Scientist: What are we starting from?

Colleague: The target is PTS sugar transporter subunit IIB from Bacillales: MKKIILACAAGMSTSILVSKMKKEATARSIELNIEAIPESTIKEELEAVTDSVIAILLGPQVRMRKKAVTEIAAPYGIPVDVIDTLAYGRGNGAAVLDQALKLAGENI

Scientist: And the starting nanobody is: QWQLVESGGGLVQAGGSLRLSCTASGFTISSAHMGWYRQTAGNEREWVAFIYINGRIVYADSVEGRFTISRDNAKNTVYLQMNSLKPEDTAVYYCAARDISGSTGKAIFYWGQGTPVTVSS

The predicted pose of the binder on its target:
């Protein structure tokens, strides 16, 4: 299955945002695995994952990690960007899903 | 069958320039994420640059400002223009493609055989 990872600060809950993204994907008939994880666990997650990770989006609180996460993800060919701050703050699951799909090079 | 063939490697003096080419067959490069990696003896393969399907480009810190990745879809070829070369850029350079067209399972990654680059002091 294709997978989108949201990488966030440790202890931050993004479950509502992920739920809204999943609802939007279902409404579009797009089969996606969408999961939020602590940014510090990305290397281990990519080593263990069986799904095809197509994009990693960083929460705004860890935006300074973009360069480092890009270097971790680059051996896997996974694009990395920071979640649009306005979409994140509003909990706009459709906008964050659009951002991830565009970053991944999926038909939008 | 997807194939990638690198060319353009060689010996160059420090401060010099080289342009690497990677020609793809069996697929259209505009349908894949394309990148360059390099490897020195005894070390893991190091990411250098990537151009994503949507045209977004990213570079490793060690090469940013000196290297430029580009693609020519008509020739089905990806380039790496390497300027201001340093001895530490000495490596075997590999072209890579990530197929994102698959519907399930792990992403499939294709590699060229590599082109050696030596930068002398």
């Amino acid at each position: 299955m294709k997978k989108i990872i949201l990488a966030c600060a440790a202890g931050m809950s993004t479950s509502i945002l992920v739920s809204k993204m999943k609802k939007e994907a279902t409404a579009r008939s797009i089969e996606l695995n969408i999961e939020a994880i602590p940014e510090s666990t990305i290397k281990e997650e990519l080593e263990a994952v069986t799904d095809s990770v197509i994009a990693i989006l960083l929460g705004p609180q860890v935006r300074m990690r973009k360069k480092a996460v890009t270097e971790i993800a680059a051996p896997y060919g996974i694009p990395v960007d920071v979640i649009d701050t306005l979409a994140y703050g509003r909990g706009n699951g459709a906008a964050v899903l659009d951002q991830a799909l565009k970053l991944a090079g999926e038909n939008i | 069958q997807w194939q990638l063939v690198e060319s353009g490697g060689g010996l160059v003096q420090a401060g010099g320039s080289l342009r690497l080419s990677c020609t793809a067959s069996g697929f259209t490069i505009s349908s894949a994420h394309m990148g360059w990696y390099r490897q020195t003896a005894g070390n893991e393969r190091e990411w250098v640059a990537f151009i994503y399907i949507n045209g977004r480009i990213v570079y490793a810190d060690s090469v940013e400002g000196r290297f430029t990745i580009s693609r020519d879809n008509a020739k089905n070829t990806v380039y790496l223009q390497m300027n201001s070369l340093k001895p530490e850029d000495t490596a075997v350079y590999y072209c890579a493609a990530r197929d994102i067209s698959g519907s399930t399972g792990k992403a499939i990654f294709y590699w060229g055989q590599g082109t050696p680059v030596t930068v002398s002091s």

Where does it sit?

Colleague: All that follows about structures and binding comes from computation, not measurement. Numbering runs sequentially along each chain, without an antibody scheme. The framework meets the target helix spanning Lys67 to Tyr76, CDR2 covers target Gly77 to Pro79, and CDR3 reaches target Lys2, Ser52 and Gly77.

Scientist: Does the K106E swap enhance binding?

Colleague: No, it sharply reduces predicted binding. Lys106 in CDR3 rests against target Thr50, and the variant has no reliable placement. Glutamate may be repelled by the target's nearby Asp51. The starting design remains the parent, our best so far.

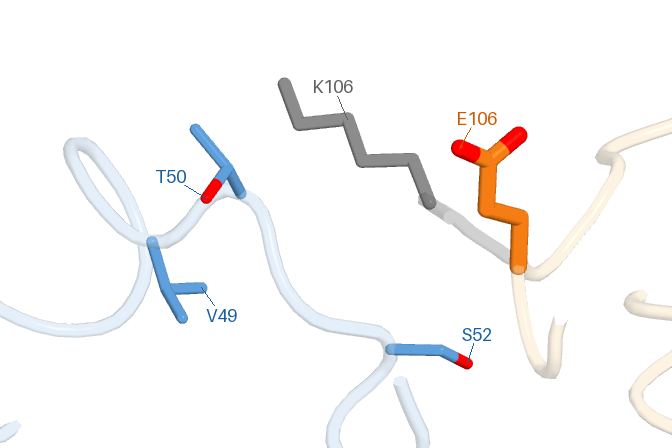
K106E beside target Val49, Thr50 and Ser52, with the old side chain gray, the new one orange and target residues blue. Dashes in these pictures mark polar contacts in a single prediction; the text follows the consensus of the predictions, so the two can differ.

Scientist: Y52W, T104D and A107I: keep or toss?

Colleague: Toss; modelled binding worsens. Binder Tyr52 lies against target Ile78 and Pro79, while binder Thr104 and Ala107 graze target Met1 and Ser52. Tryptophan might be too bulky, but the new contacts are uncertain and no swap is isolated.

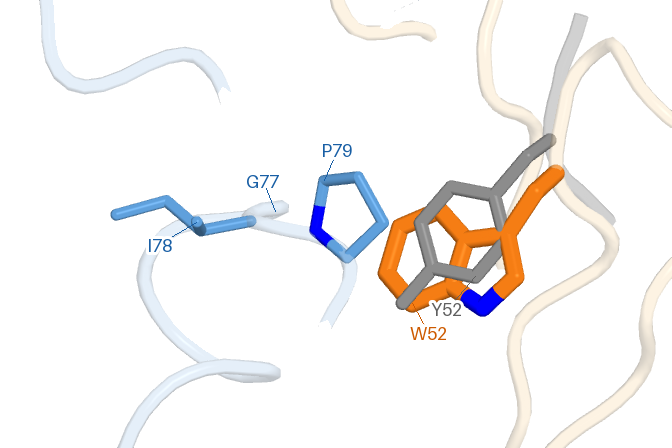
Y52W with target Gly77, Ile78 and Pro79.

Scientist: Would you expect R56G to help the binder engage?

Colleague: No, predicted engagement is about the same. Glycine removes a positive CDR2 charge near target Lys66 and makes no lasting contact. Binder His33 gains packing against target Ala104, while binder Tyr52 loses target Ile78, so the changes may cancel.

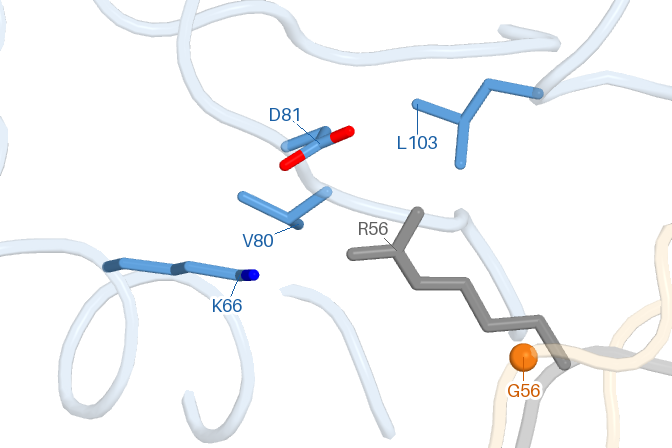
R56G with target Lys66, Asp81 and Leu103.

Scientist: Is F109G worse at binding than the parent?

Colleague: Yes, it is predicted to be worse. Phe109 in CDR3 covers target Tyr76 and Gly77, and the variant cannot be placed with confidence. Glycine both removes the ring and may loosen the loop.

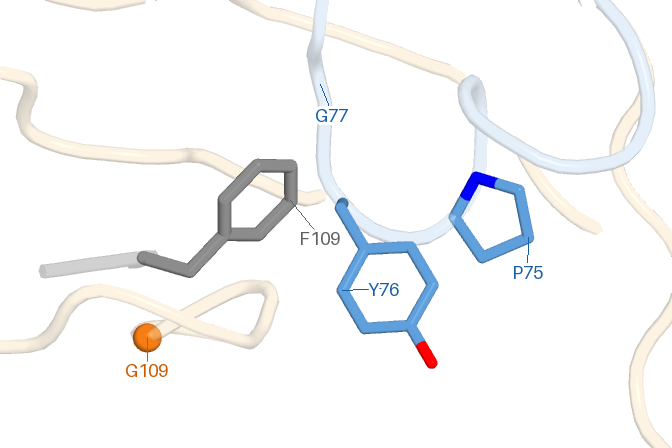
F109G with target Pro75, Tyr76 and Gly77.

Scientist: Do Y52R, R56G and G105I together enhance binding?

Colleague: No, computed binding falls steeply, with no dependable arrangement. The binder gives up its ring against target Ile78 and Pro79, and adds bulk at its Gly105, whose backbone hydrogen-bonds to that of target Ser52. R56G alone is neutral, so suspicion falls on the other two.

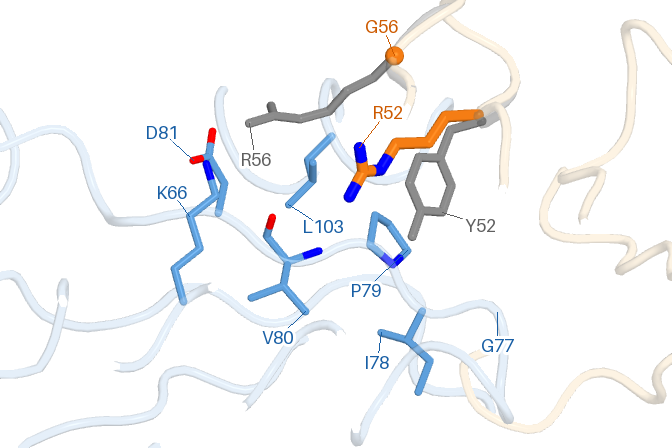
Y52R and R56G laid onto the parent's pose, with target Lys66, Ile78 and Pro79.

Scientist: F109P: keep or toss?

Colleague: Either; predicted binding is essentially unaffected, so the parent stays. Proline loses the ring's contacts, and binder Arg98 loses its hydrogen bond to target Gly77. However, binder Lys106 and Ile108 now meet target Tyr76, and Lys106 bonds to the backbone of target Glu47. The ring seems dispensable if the loop can compensate.

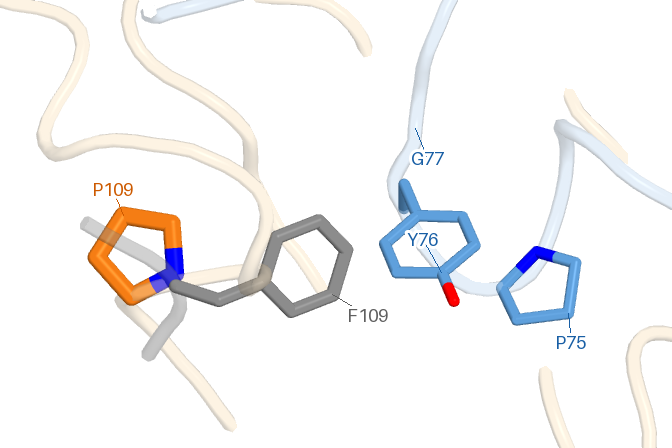
F109P with target Pro75, Tyr76 and Gly77.

Scientist: Would you expect H33L, F50I and R56K to help?

Colleague: No, they are expected to hinder engagement badly. In the parent, His33 of CDR1 brushes target Gly77, Pro79 and Ala104, and Phe50 of CDR2 presses on that same glycine. Branched side chains may fit there less well than flat rings, while lysine retains the charge near target Lys66. Without a trustworthy pose, the cause stays open.

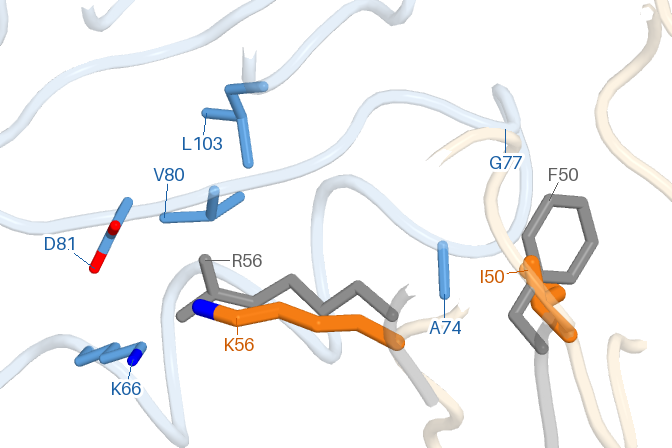
R56K and F50I with target Lys66, Ala74 and Gly77.

Scientist: Is R98G worse than the parent?

Colleague: Yes, far worse in the prediction. Arg98 in CDR3 hydrogen-bonds to target Ser52 and the backbones of target Val53, Tyr76 and Gly77. Arginine's long reach and multiple donors suit exposed backbone oxygens. Glycine offers neither, which probably explains why no clear pose emerges.

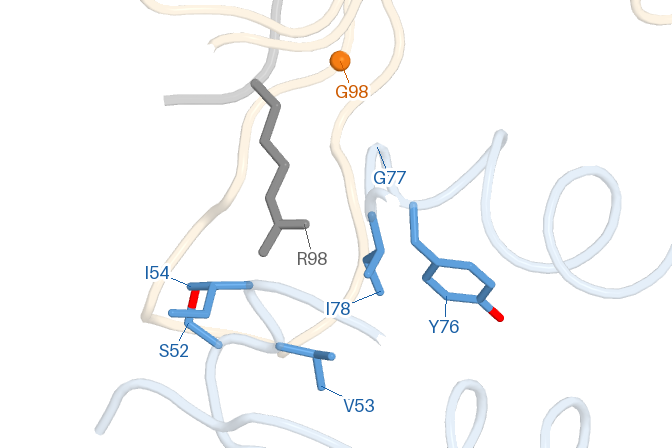
R98G with target Ser52, Val53, Tyr76 and Gly77.

Scientist: Does I100T enhance binding?

Colleague: No, it reduces modelled binding. Binder Ile100 bonds through its backbone to target Lys2 and leans on target Gly105. Threonine's contacts are uncertain; it could keep a backbone bond, so poorer nonpolar packing is the likelier cost.

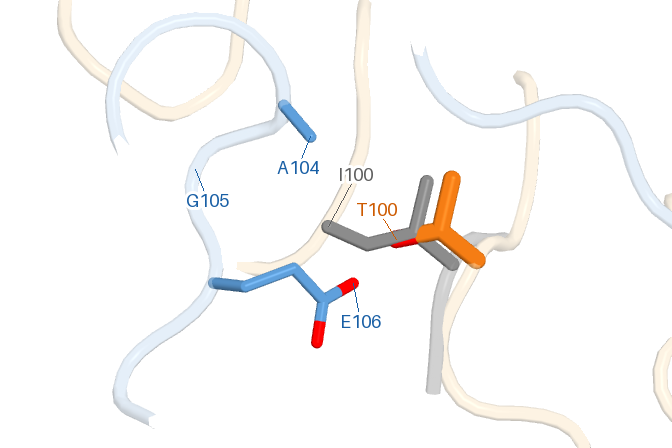
I100T with target Ala104, Gly105 and Glu106.

Scientist: F50Y, R56A and K106N: keep or toss?

Colleague: Toss; predicted binding worsens greatly. This step adds a hydroxyl to the ring against target Gly77, removes the charge near target Lys66, and shortens and neutralizes the side chain on target Thr50. The resulting geometry is unreliable, and the effects cannot be separated.

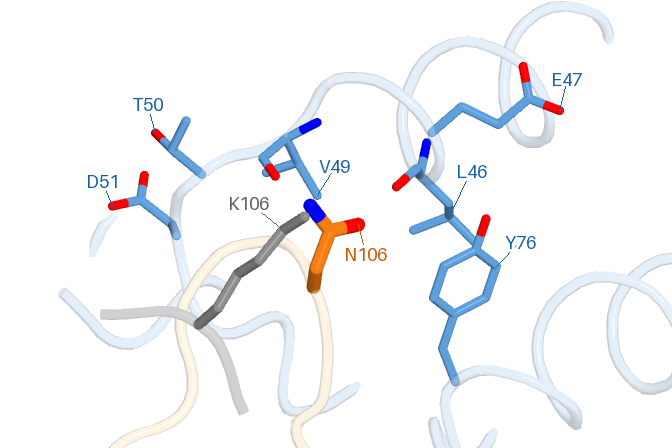
K106N laid onto the parent's pose, with target Glu47, Thr50 and Asp51.

Scientist: Would you expect H33F to help?

Colleague: No, the prediction is much weaker engagement. Binder His33 only skims target Gly77, Pro79 and Ala104, yet phenylalanine leaves no convincing pose. Such light contacts don't explain the loss, though histidine's polarity or size may matter.

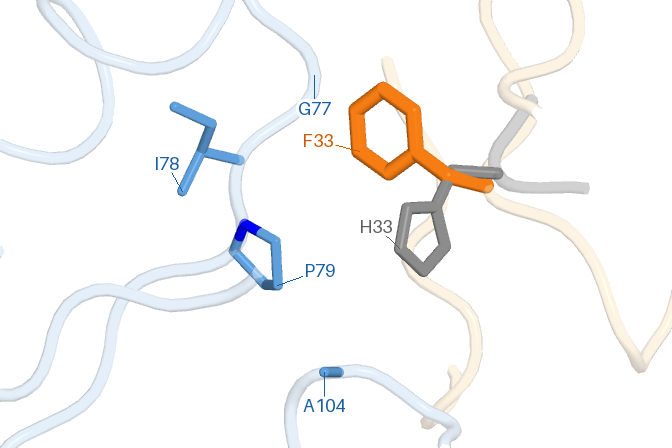
H33F with target Gly77, Pro79 and Ala104.

Scientist: Is the variant with H33Y, V58Q and S103L worse than the parent?

Colleague: Yes, computed binding is far worse, and its placement is doubtful. Besides replacing His33, it puts a polar group where binder Val58 meets target Thr70 and enlarges binder Ser103 near target Met1 and Lys2. Tyrosine may share phenylalanine's problem at position 33, but isn't tested alone.

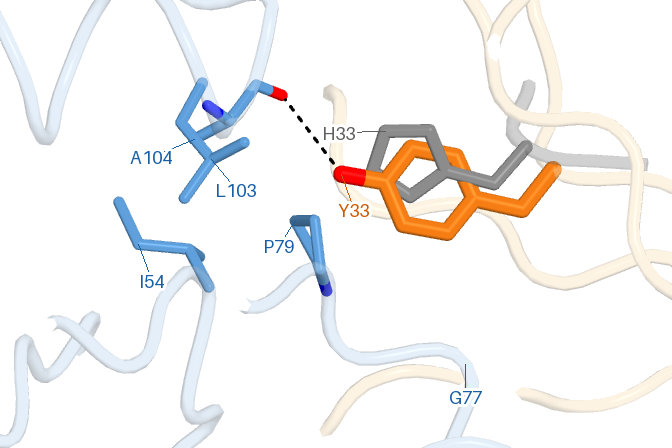
H33Y with target Gly77, Pro79 and Ala104.

Scientist: Do R98N, S103E and T104L enhance binding?

Colleague: No, they greatly reduce predicted binding, leaving the pose unresolved. Binder Ser103 and Thr104 hardly reach the target's N-terminus. Asparagine is probably too short to rebuild the bonds of binder Arg98, consistent with R98G, although the other swaps may contribute.

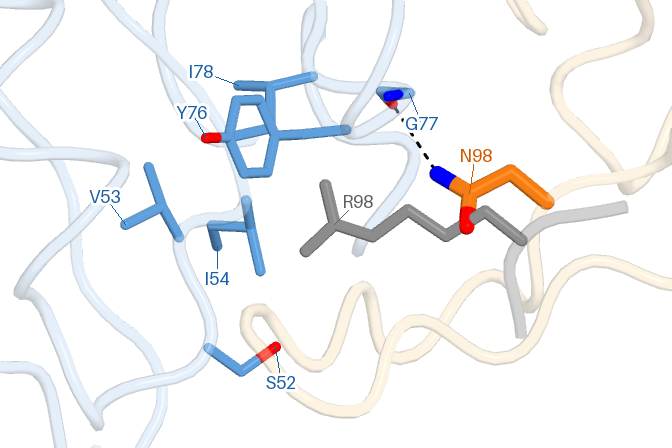
R98N with target Ser52, Val53, Tyr76 and Gly77.

Scientist: Y52F, R56S and K106R: keep or toss?

Colleague: Keep; predicted binding improves, and this becomes the parent. Binder Phe52 still covers target Ile78 and Pro79, a nonpolar patch that may have little use for a hydroxyl. Binder Ser56 makes no stable contact but removes the charge near target Lys66. Binder Arg106 stays positive while only grazing target Thr50. No single swap can take the credit.

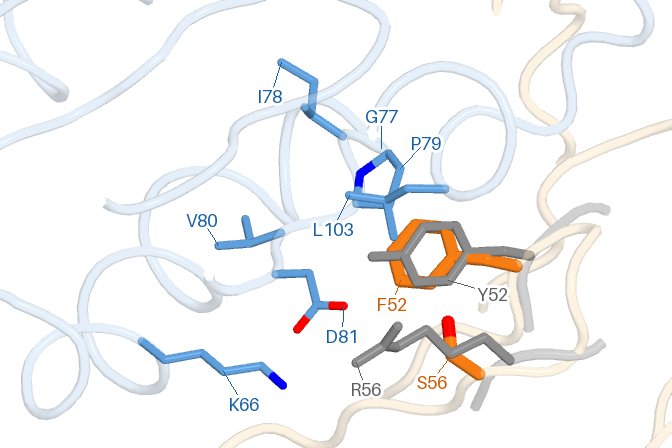
Y52F and R56S with target Lys66, Ile78 and Pro79.

Scientist: Would you expect G105K to help?

Colleague: No, modelled engagement seems unaffected, and the parent stays. The backbone bond from binder Gly105 to target Ser52 gives way to a glancing contact, suggesting that bond is not essential.

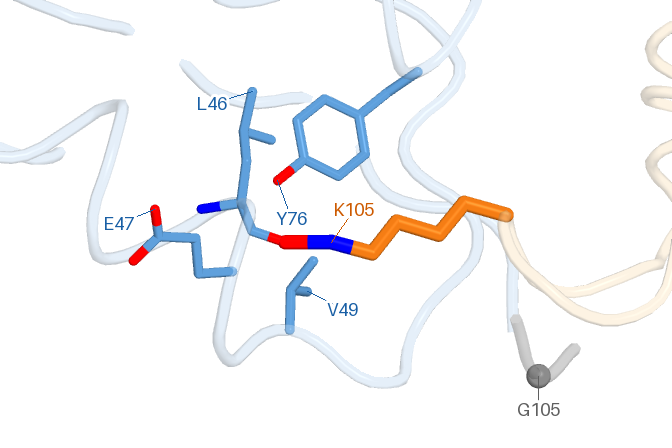
G105K with the parent laid onto the new pose, beside target Glu47, Val49 and Tyr76.

Scientist: Is N54I worse than the parent?

Colleague: No, it is predicted to be far better, and becomes the new parent. Asn54 in CDR2 scarcely reaches target Lys102 and Leu103, whereas isoleucine settles against that leucine. Binder Phe50 also gains target Ala74, though binder Arg98 loses its bond to target Tyr76. The hydrophobic pairing plausibly drives the gain.

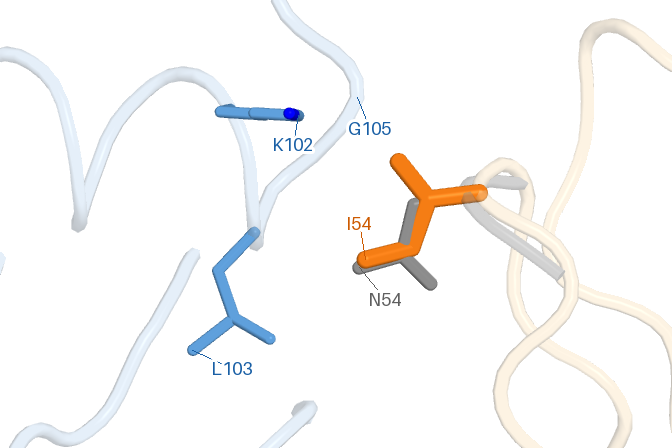
N54I with target Lys102, Leu103 and Gly105.

Scientist: Does I54P enhance binding?

Colleague: No, it reduces computed binding, so isoleucine stays. Proline keeps target Leu103 and adds target Gly105, and binder Ser103 gains a backbone bond with target Met1. But binder Phe50 loses target Ala74, and binder Ile100 loses target Gly105. Proline's constrained backbone may shift the fit elsewhere.

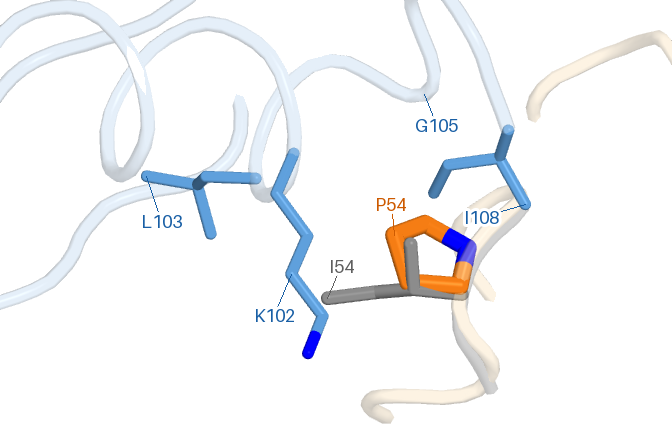
I54P with target Lys102, Leu103 and Gly105.

Scientist: G102D: keep or toss?

Colleague: Either; expected binding is about the same, so the parent stands. Like the glycine, binder Asp102 merely brushes target Lys2, forming no salt bridge despite their opposite charges. Binder Phe50 loses target Ala74 at no evident cost.

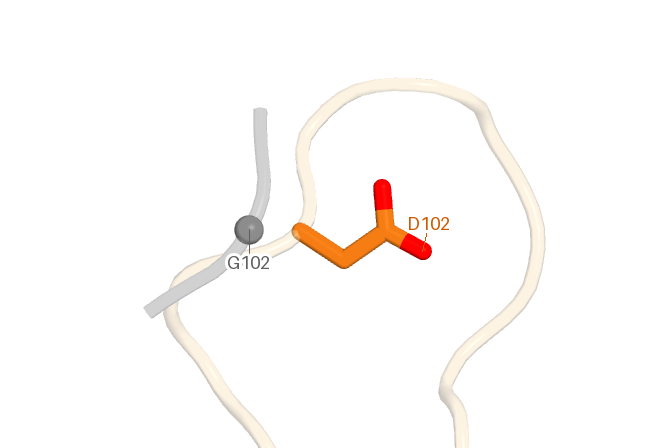
G102D, with no target residue close enough to draw.

Scientist: Which design comes out best?

Colleague: The one carrying Y52F, N54I, R56S and K106R. It is predicted to bind far better than the start, with a confidently modelled interface: QWQLVESGGGLVQAGGSLRLSCTASGFTISSAHMGWYRQTAGNEREWVAFIFIIGSIVYADSVEGRFTISRDNAKNTVYLQMNSLKPEDTAVYYCAARDISGSTGRAIFYWGQGTPVTVSS

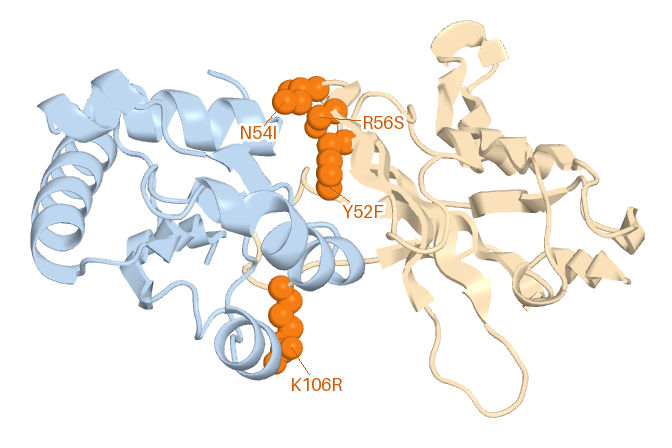
The final complex, with the target pale blue, the binder pale orange and side chains that differ from the start as orange spheres.

Scientist: So what does this target want from a binder?

Colleague: The predictions favor nonpolar packing around a polar anchor. Binder Arg98 supplies the anchor, bonding to target Ser52 and the backbones of target Val53 and Gly77. In CDR2, they favor phenylalanines at 50 and 52 over target Ala74 and Gly77 to Pro79, plus isoleucine at 54 against target Leu103, the clearest single gain. Binder Ile100 adds packing against target Gly105.

The binder's framework contacts go untested: its Tyr37 and Trp47 lie on the helix around target Pro75, and its Asp61 and Glu64 form salt bridges with target Lys67.

On the binder, the predictions argue against shortening Arg98, larger aromatics at 33, threonine at 100, a negative charge at 106, glycine at 109 and proline at 54. Positions 56, 102 and 105 each tolerate the one swap tried there alone, without a predicted gain.